The target was a response regulatory domain-containing protein from Nitrospirota bacteria, and the binder was a nanobody.

Target sequence: MKKIKVLIVEEYEGIIQVFRRLLRTAPEIEIVWEARTSMEALMALEALRPDVILFNSPASWRQAMKTWKELKIQAPGTALLVLTGPENPIQVRQAKTLAVTFLAQEEMVRTLVPTIRNLIESSSMEKCSP

Starting nanobody: EVQLVESGGGLVQPGGSLRLSCAASGRTFGIKVMGWFRQAPGKGRELVASINAGDGRTYYPDSVEGRFTISRDNAKRMVYLQMNSLRAEDTAVYYCAAFAEFPGRLPETYWGQGTQVTVSS

This is the structural model for those sequences.
Amino acid sequence: MKKIKVLIVEEYEGIIQVFRRLLRTAPEIEIVWEARTSMEALMALEALRPDVILFNSPASWRQAMKTWKELKIQAPGTALLVLTGPENPIQVRQAKTLAVTFLAQEEMVRTLVPTIRNLIESSSMEKCSP
Amino acid sequence: EVQLVESGGGLVQPGGSLRLSCAASGRTFGIKVMGWFRQAPGKGRELVASINAGDGRTYYPDSVEGRFTISRDNAKRMVYLQMNSLRAEDTAVYYCAAFAEFPGRLPETYWGQGTQVTVSS
Repeated sequence: MKKIKVLIVEEYEGIIQVFRRLLRTAPEIEIVWEARTSMEALMALEALRPDVILFNSPASWRQAMKTWKELKIQAPGTALLVLTGPENPIQVRQAKTLAVTFLAQEEMVRTLVPTIRNLIESSSMEKCSP
Repeated sequence: EVQLVESGGGLVQPGGSLRLSCAASGRTFGIKVMGWFRQAPGKGRELVASINAGDGRTYYPDSVEGRFTISRDNAKRMVYLQMNSLRAEDTAVYYCAAFAEFPGRLPETYWGQGTQVTVSS
């Protein structure tokens, strides 16, 4: 069975542990690295070649969107998944032009794994069948 | 398991050039990517260049593209950052970094001690 490779970007160990617990419920998901900053993730992207990068909501949306743009340029096949709260509706709308998927933080426990599965399935189904 | 030592920092005039060097030692066979980061006072670390250890592919963010060039000398286990057309905004501590994978271990980033670059008129 092909594993879904997930790269977590998060500086706080407690939040990383929550992500680990949730992702561990899905045996097809493999956490390939827990980067503390998006800059570290950017450097290692070609070596890791993840299917999904998981971000928590950023403190600086302008800097985050700049980084996400760089990530999409370097790895256009990698899905970007960002957890966000209700306080960021304008920033979320602006970021959709970068093909970033957003997930509500309050829905994370129920929806994180299904969302990752859907992102990968949608990518596979874009190919035409003979 | 990987040790990185930077050199070449200093004071330079705007428009000037500097070349930074990074010597890698230890278990260098595990290095997959090397890069240069910088950190200005009160800011986080910012990637300014990276080079893939296998195929030599490079990456630069927009802020330095066309001005900075990363290169390597595998025989000497050296990575270089050529910095041209320097500006006051380039003032920072510059760090060499290596992303390495070893069998049986999670991947890890190794950092040098940093070298100061100051661009001042």

The site lay mainly on a target helix running from M39 to L48, flanked by residues I31 to E34, mostly strand, and by E70 and Q74 on another helix. Numbering is sequential along each chain, not an antibody scheme. All structures and binding effects here were computed, not measured. Each design was made from, and compared with, the best so far, called the parent.

## Design 1: position 99

With F to L at position 99 in CDR3, predicted binding was much stronger. Phenylalanine had rested against target W33, A44, A47 and L48, and leucine kept all but A47. Binder L47 also reached target M39, and binder L106 reached target E34, so the smaller side chain may have let the surfaces settle together. This became the parent.

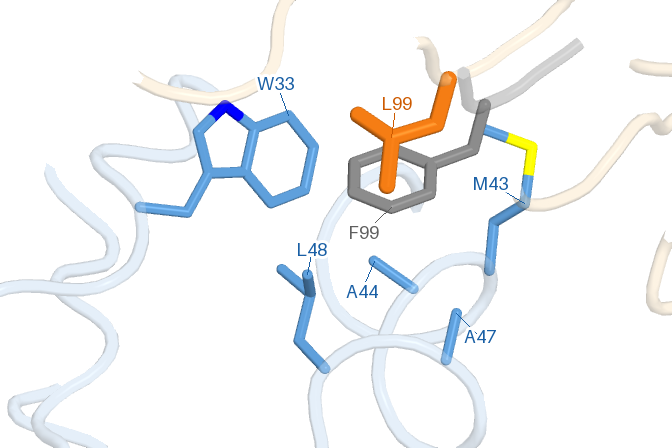
F to L at 99 beside target W33, A44, A47 and L48, with the old side chain gray, the new one orange and target residues blue. These views use one predicted model apiece and draw its polar contacts as dashes; the text counts only contacts that most of the models share.

## Design 2: positions 32 and 97

Combining K to L at position 32 in CDR1 with A to M at position 97 in CDR3 lowered predicted affinity. Leucine only grazed the target, as lysine had, and methionine met the same target M43 as alanine. Binder T109 gained target W33, but binder L99 lost target A44. Both mutations were dropped.

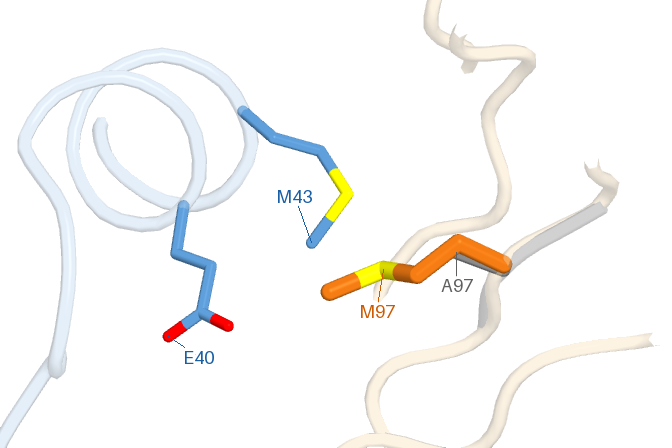
A to M at 97, near target E40 and M43.

## Design 3: positions 101 and 107

E to L at position 101 and P to W at position 107, both in CDR3, made binding far less likely by the model. No reliable pose emerged. E101 had only brushed target L48, whereas P107 had lain against target W33 and L48, with a backbone hydrogen bond to W33. Losing proline may have disturbed the loop, though neither mutation was tested alone.

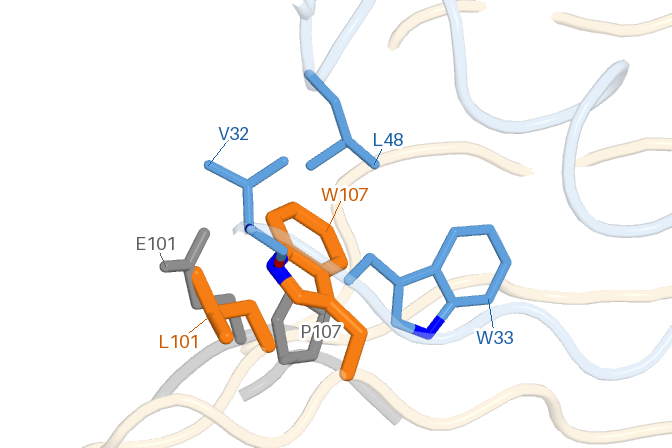
P to W at 107 and E to L at 101, with target V32, W33 and L48.

## Design 4: positions 33 and 57

V to T at position 33 in CDR1, together with R to V at position 57 in CDR2, was far inferior by the score. The model could not place this binder with confidence. The pair put a hydroxyl where valine had touched target M43 and removed arginine's salt bridge to target E46. Either could have been costly.

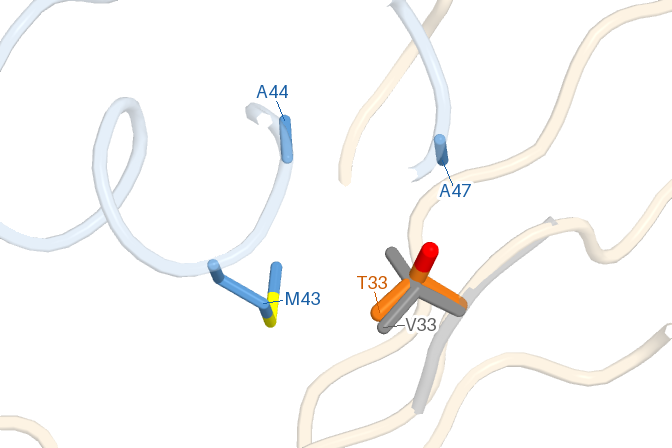
V to T at 33, laid onto the parent's pose, near target M43, A44 and A47.

## Design 5: position 55

Predicted affinity increased with D to S at position 55 in CDR2. Aspartate had sat close to target E46, so neutral serine probably relieved repulsion while hardly touching it. Binder N52 gained a hydrogen bond to E46, binder K32 reached target L48, and binder R57 no longer lay near the like charge of target R49. This became the parent.

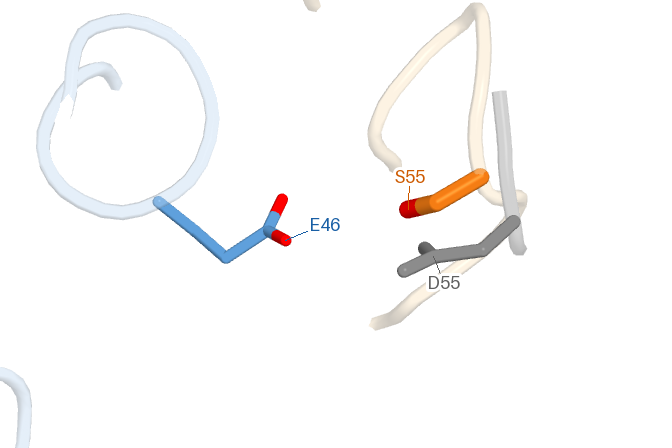
D to S at 55, beside target E46.

## Design 6: positions 99 and 109

L to V at position 99 and T to K at position 109, both in CDR3, gave much weaker predicted binding. The binder adopted a different pose. Residue 99 left target W33, A44 and L48 for M39, L42 and M43. Lysine traded threonine's hydrogen bond with target E40 for bonds to the backbone of L42 and M43. Neither mutation could be singled out.

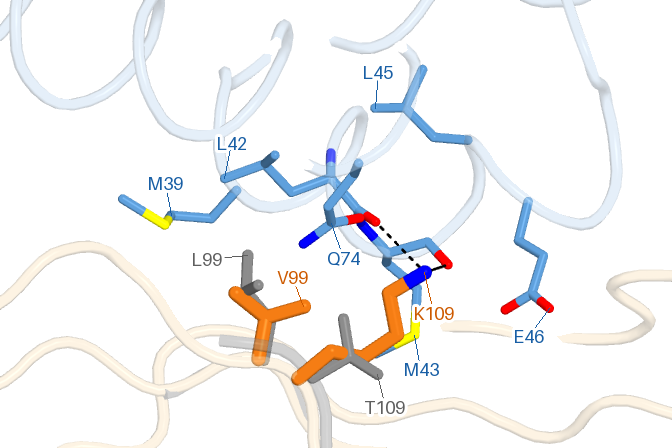
L to V at 99 and T to K at 109, with the old binder laid onto the new pose, near target M39, L42 and M43.

## Design 7: position 50

S to T at position 50 in CDR2 sharply decreased predicted affinity. Threonine pressed against target M43, which serine had only skimmed, and binder A97 also met M43. However, binder K32 lost target L48 and binder T109 lost its bond to target E40. The extra methyl may have nudged the binder out of position.

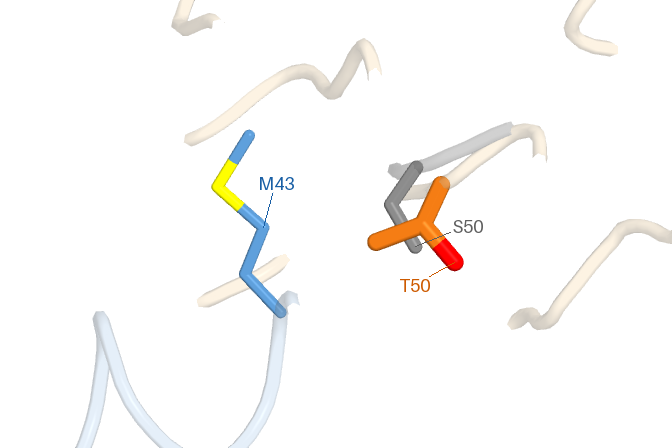
S to T at 50, beside target M43.

## Design 8: positions 59 and 106

The design with Y to D at position 59 in CDR2 and L to F at position 106 in CDR3 was far less likely to bind, by the model. It had no dependable pose. Tyrosine had covered target L42, E70 and Q74 and hydrogen-bonded to E70, while leucine had touched target I31 and E34. Aspartate near E70 could be repulsive, but phenylalanine may also have contributed.

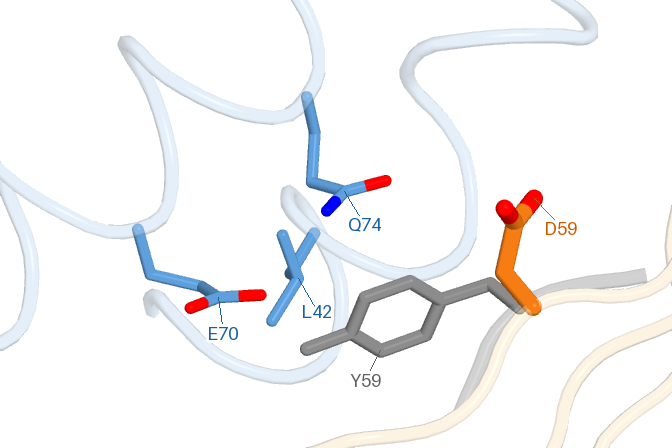
Y to D at 59, laid onto the parent's pose, with target L42, E70 and Q74.

## Design 9: position 99

L back to F at position 99 left predicted binding essentially unchanged. The ring regained target A47 and binder A97 met target M43, while binder K32 lost target L48. Leucine's earlier advantage thus did not recur with S55 present, for reasons the contacts did not reveal. The parent kept leucine.

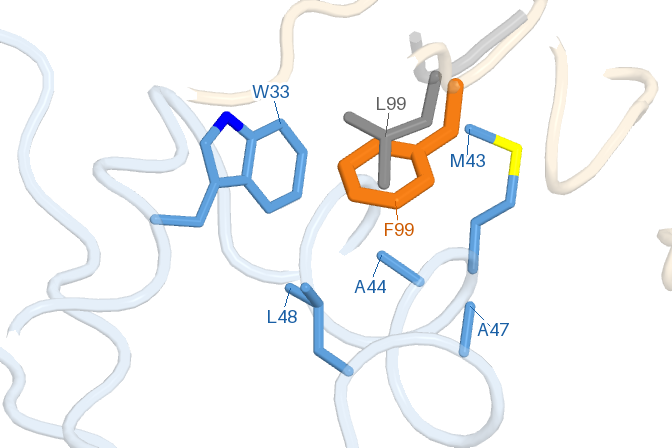
L to F at 99, among target W33, A44, A47 and L48.

## Design 10: position 99

After L to A at position 99, predicted affinity fell steeply. No convincing pose remained. A lone methyl was presumably too small to span target W33, A44 and L48 as leucine had.

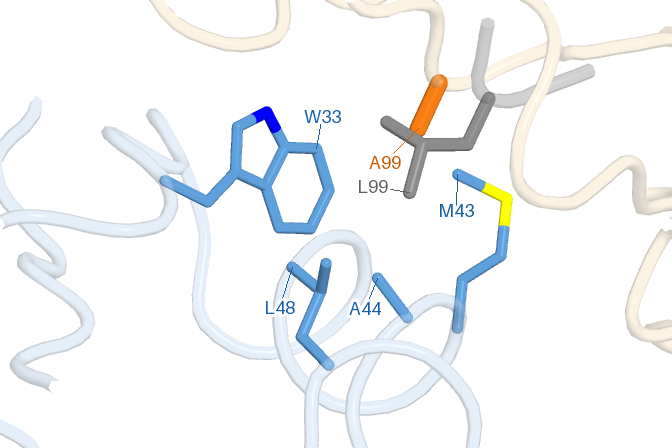
L to A at 99, with target W33, A44 and L48.

## Design 11: position 59

Y to K at position 59 was inferior by the score. Lysine kept target Q74 but lost L42 and E70, and binder N52 lost its bond to target E46. A positive charge apparently could not replace tyrosine's broad ring and hydroxyl, even near a glutamate.

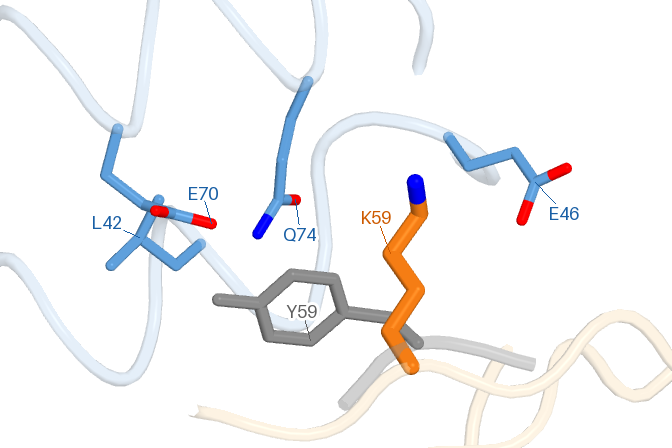
Y to K at 59, near target L42, E70 and Q74.

## Design 12: position 32

K to P at position 32 made no appreciable difference to predicted affinity. Proline gave up target L48 and only grazed A47. Binder V33 gained target A47, while binder L99 lost target A44. Lysine seemed dispensable, but the parent was retained.

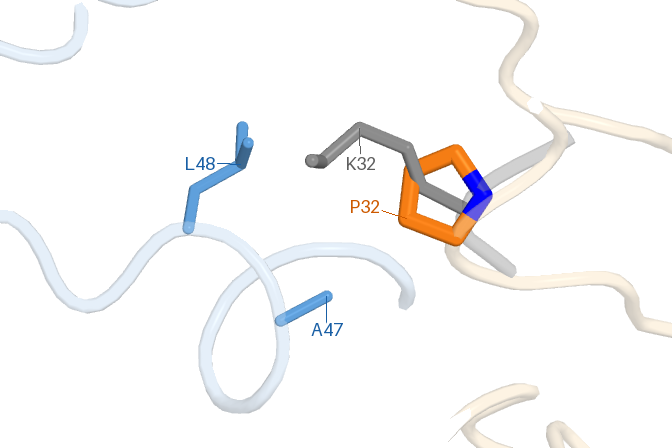
K to P at 32, beside target A47 and L48.

## Design 13: positions 52 and 107

With N to R at position 52 in CDR2 and P to Y at position 107, binding was much less likely by the model. The pose became uncertain. Asparagine had hydrogen-bonded to target E46, and proline had sat against target W33 and L48. As in design 3, an aromatic residue at 107 accompanied the loss, but again alongside another mutation.

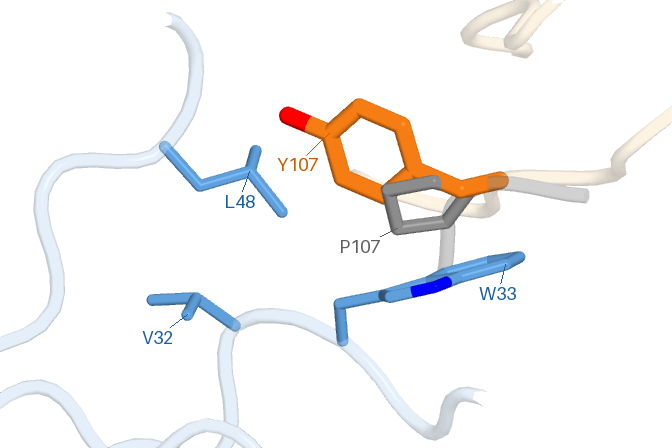
P to Y at 107, with target V32, W33 and L48.

## Design 14: position 99

Predicted binding was weaker with L to I at position 99. Isoleucine kept target W33 and A44 but touched M43 instead of L48. Binder K32 also lost target L48, and binder T109 its bond to target E40. Branching next to the backbone probably suited this patch less well than the reach of leucine or phenylalanine.

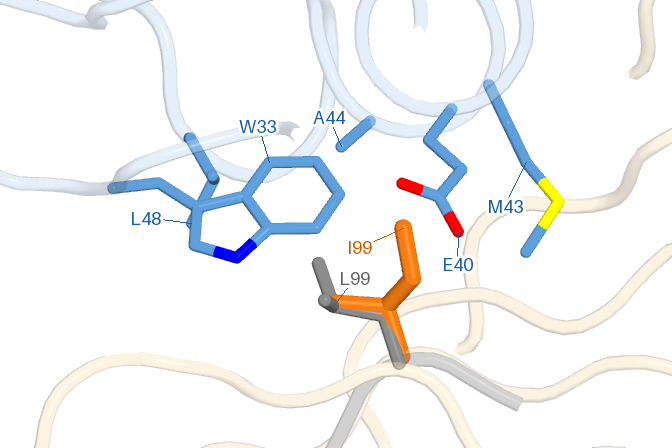
L to I at 99, among target W33, M43, A44 and L48.

## Design 15: positions 33 and 100

V to A at position 33 with A to V at position 100 in CDR3 was superior by the score. Alanine 33 kept target M43 and added A44, while residue 100 made no consistent contact before or after. Binder S50 met target M43, N52 met target A47, and S55 hydrogen-bonded to target E46, although K32 lost target L48. A smaller residue 33 may have allowed a closer approach, but valine 100 could have shaped the loop. Both entered the new parent.

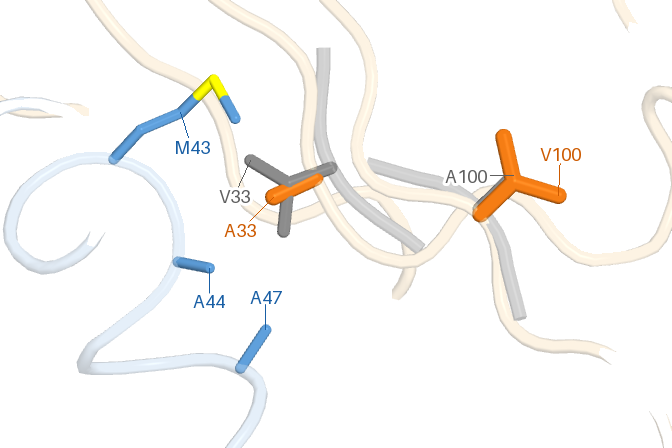
V to A at 33 and A to V at 100, with target M43, A44 and A47.

## Design 16: position 106

L to D at position 106 greatly weakened predicted binding. The model found no trustworthy pose. Leucine had lain along target I31, V32 and E34, and aspartate probably both sacrificed that nonpolar contact and repelled E34.

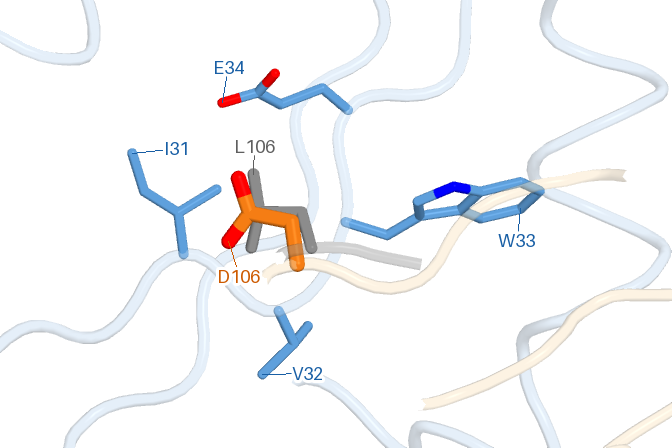
L to D at 106, beside target I31, V32 and E34.

## Design 17: position 52

N to Q at position 52 was far inferior by the score. Asparagine had hydrogen-bonded to target E46 and touched A47. Glutamine still touched E46 but bonded to the backbone of target M43 instead. Binder A33 lost target M43 and A44, and binder L106 lost target I31, suggesting that one extra methylene upset the fit.

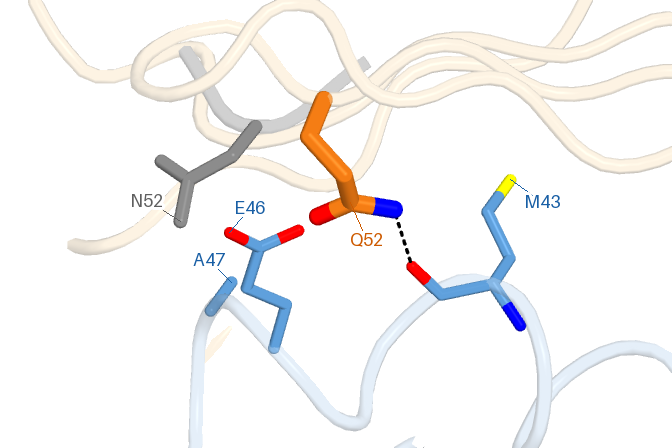
N to Q at 52, near target M43, E46 and A47.

## Design 18: positions 33 and 106

A back to V at position 33, with L to Y at position 106, brought a large decrease in predicted affinity. Valine lost target A44, and tyrosine exchanged target V32 for W33. Binder S55 and Y59 lost their bonds to target E46 and E70, and binder R57 again approached target R49. Added bulk at either position may have shifted the binder.

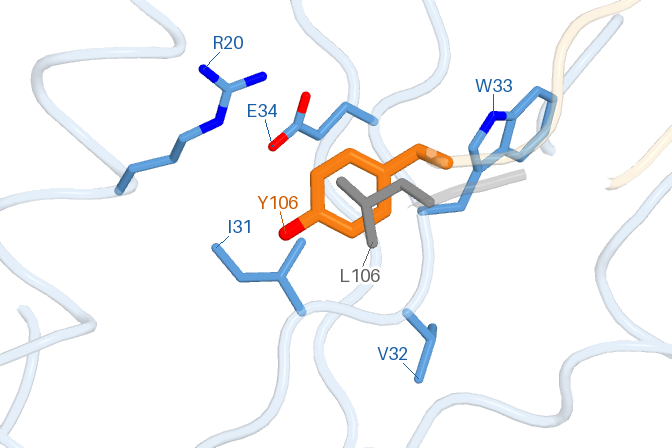
L to Y at 106, with target I31, V32, W33 and E34.

## What the target wanted

The best overall was design 15, far superior to the start by the score and with a confidently modelled interface. It carried V to A at 33, D to S at 55, F to L at 99 and A to V at 100.

Its sequence: EVQLVESGGGLVQPGGSLRLSCAASGRTFGIKAMGWFRQAPGKGRELVASINAGSGRTYYPDSVEGRFTISRDNAKRMVYLQMNSLRAEDTAVYYCAALVEFPGRLPETYWGQGTQVTVSS

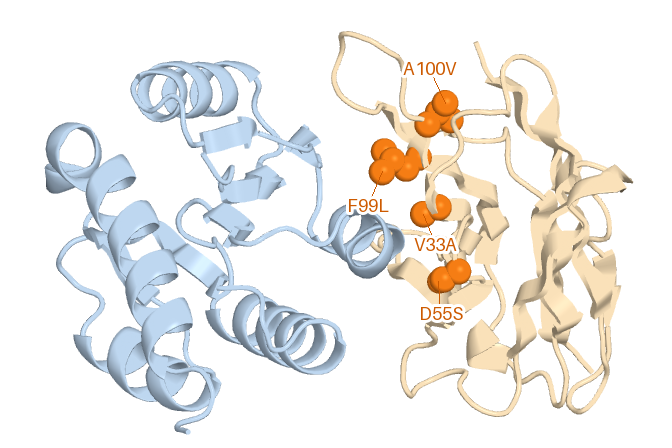
The whole final complex, with the target pale blue, the binder pale orange and side chains that differ from the start as orange spheres.

The predictions favored a close nonpolar fit over the target helix. Binder framework residues F37 and L47 covered target M39 and M43, with small A33 and S50 also against M43. Position 99 needed a hydrophobic side chain reaching target W33 and L48, with leucine and phenylalanine ultimately comparable. Binder L106 and P107 held the neighbouring target strand.

Around that core, the predictions favored neutral hydrogen-bonding partners for the target's glutamates: binder N52 and S55 for E46, Y59 for E70, and T109 for E40. Binder R57 also lay against target E46, and framework W111 against target E40.

They disfavored aspartate at 55 or 106, alanine or isoleucine at 99, lysine at 59, and even one extra carbon at 50 or 52. Aromatic residues at 106 or 107 also fared poorly, though only in paired mutations, so their own effects remained uncertain.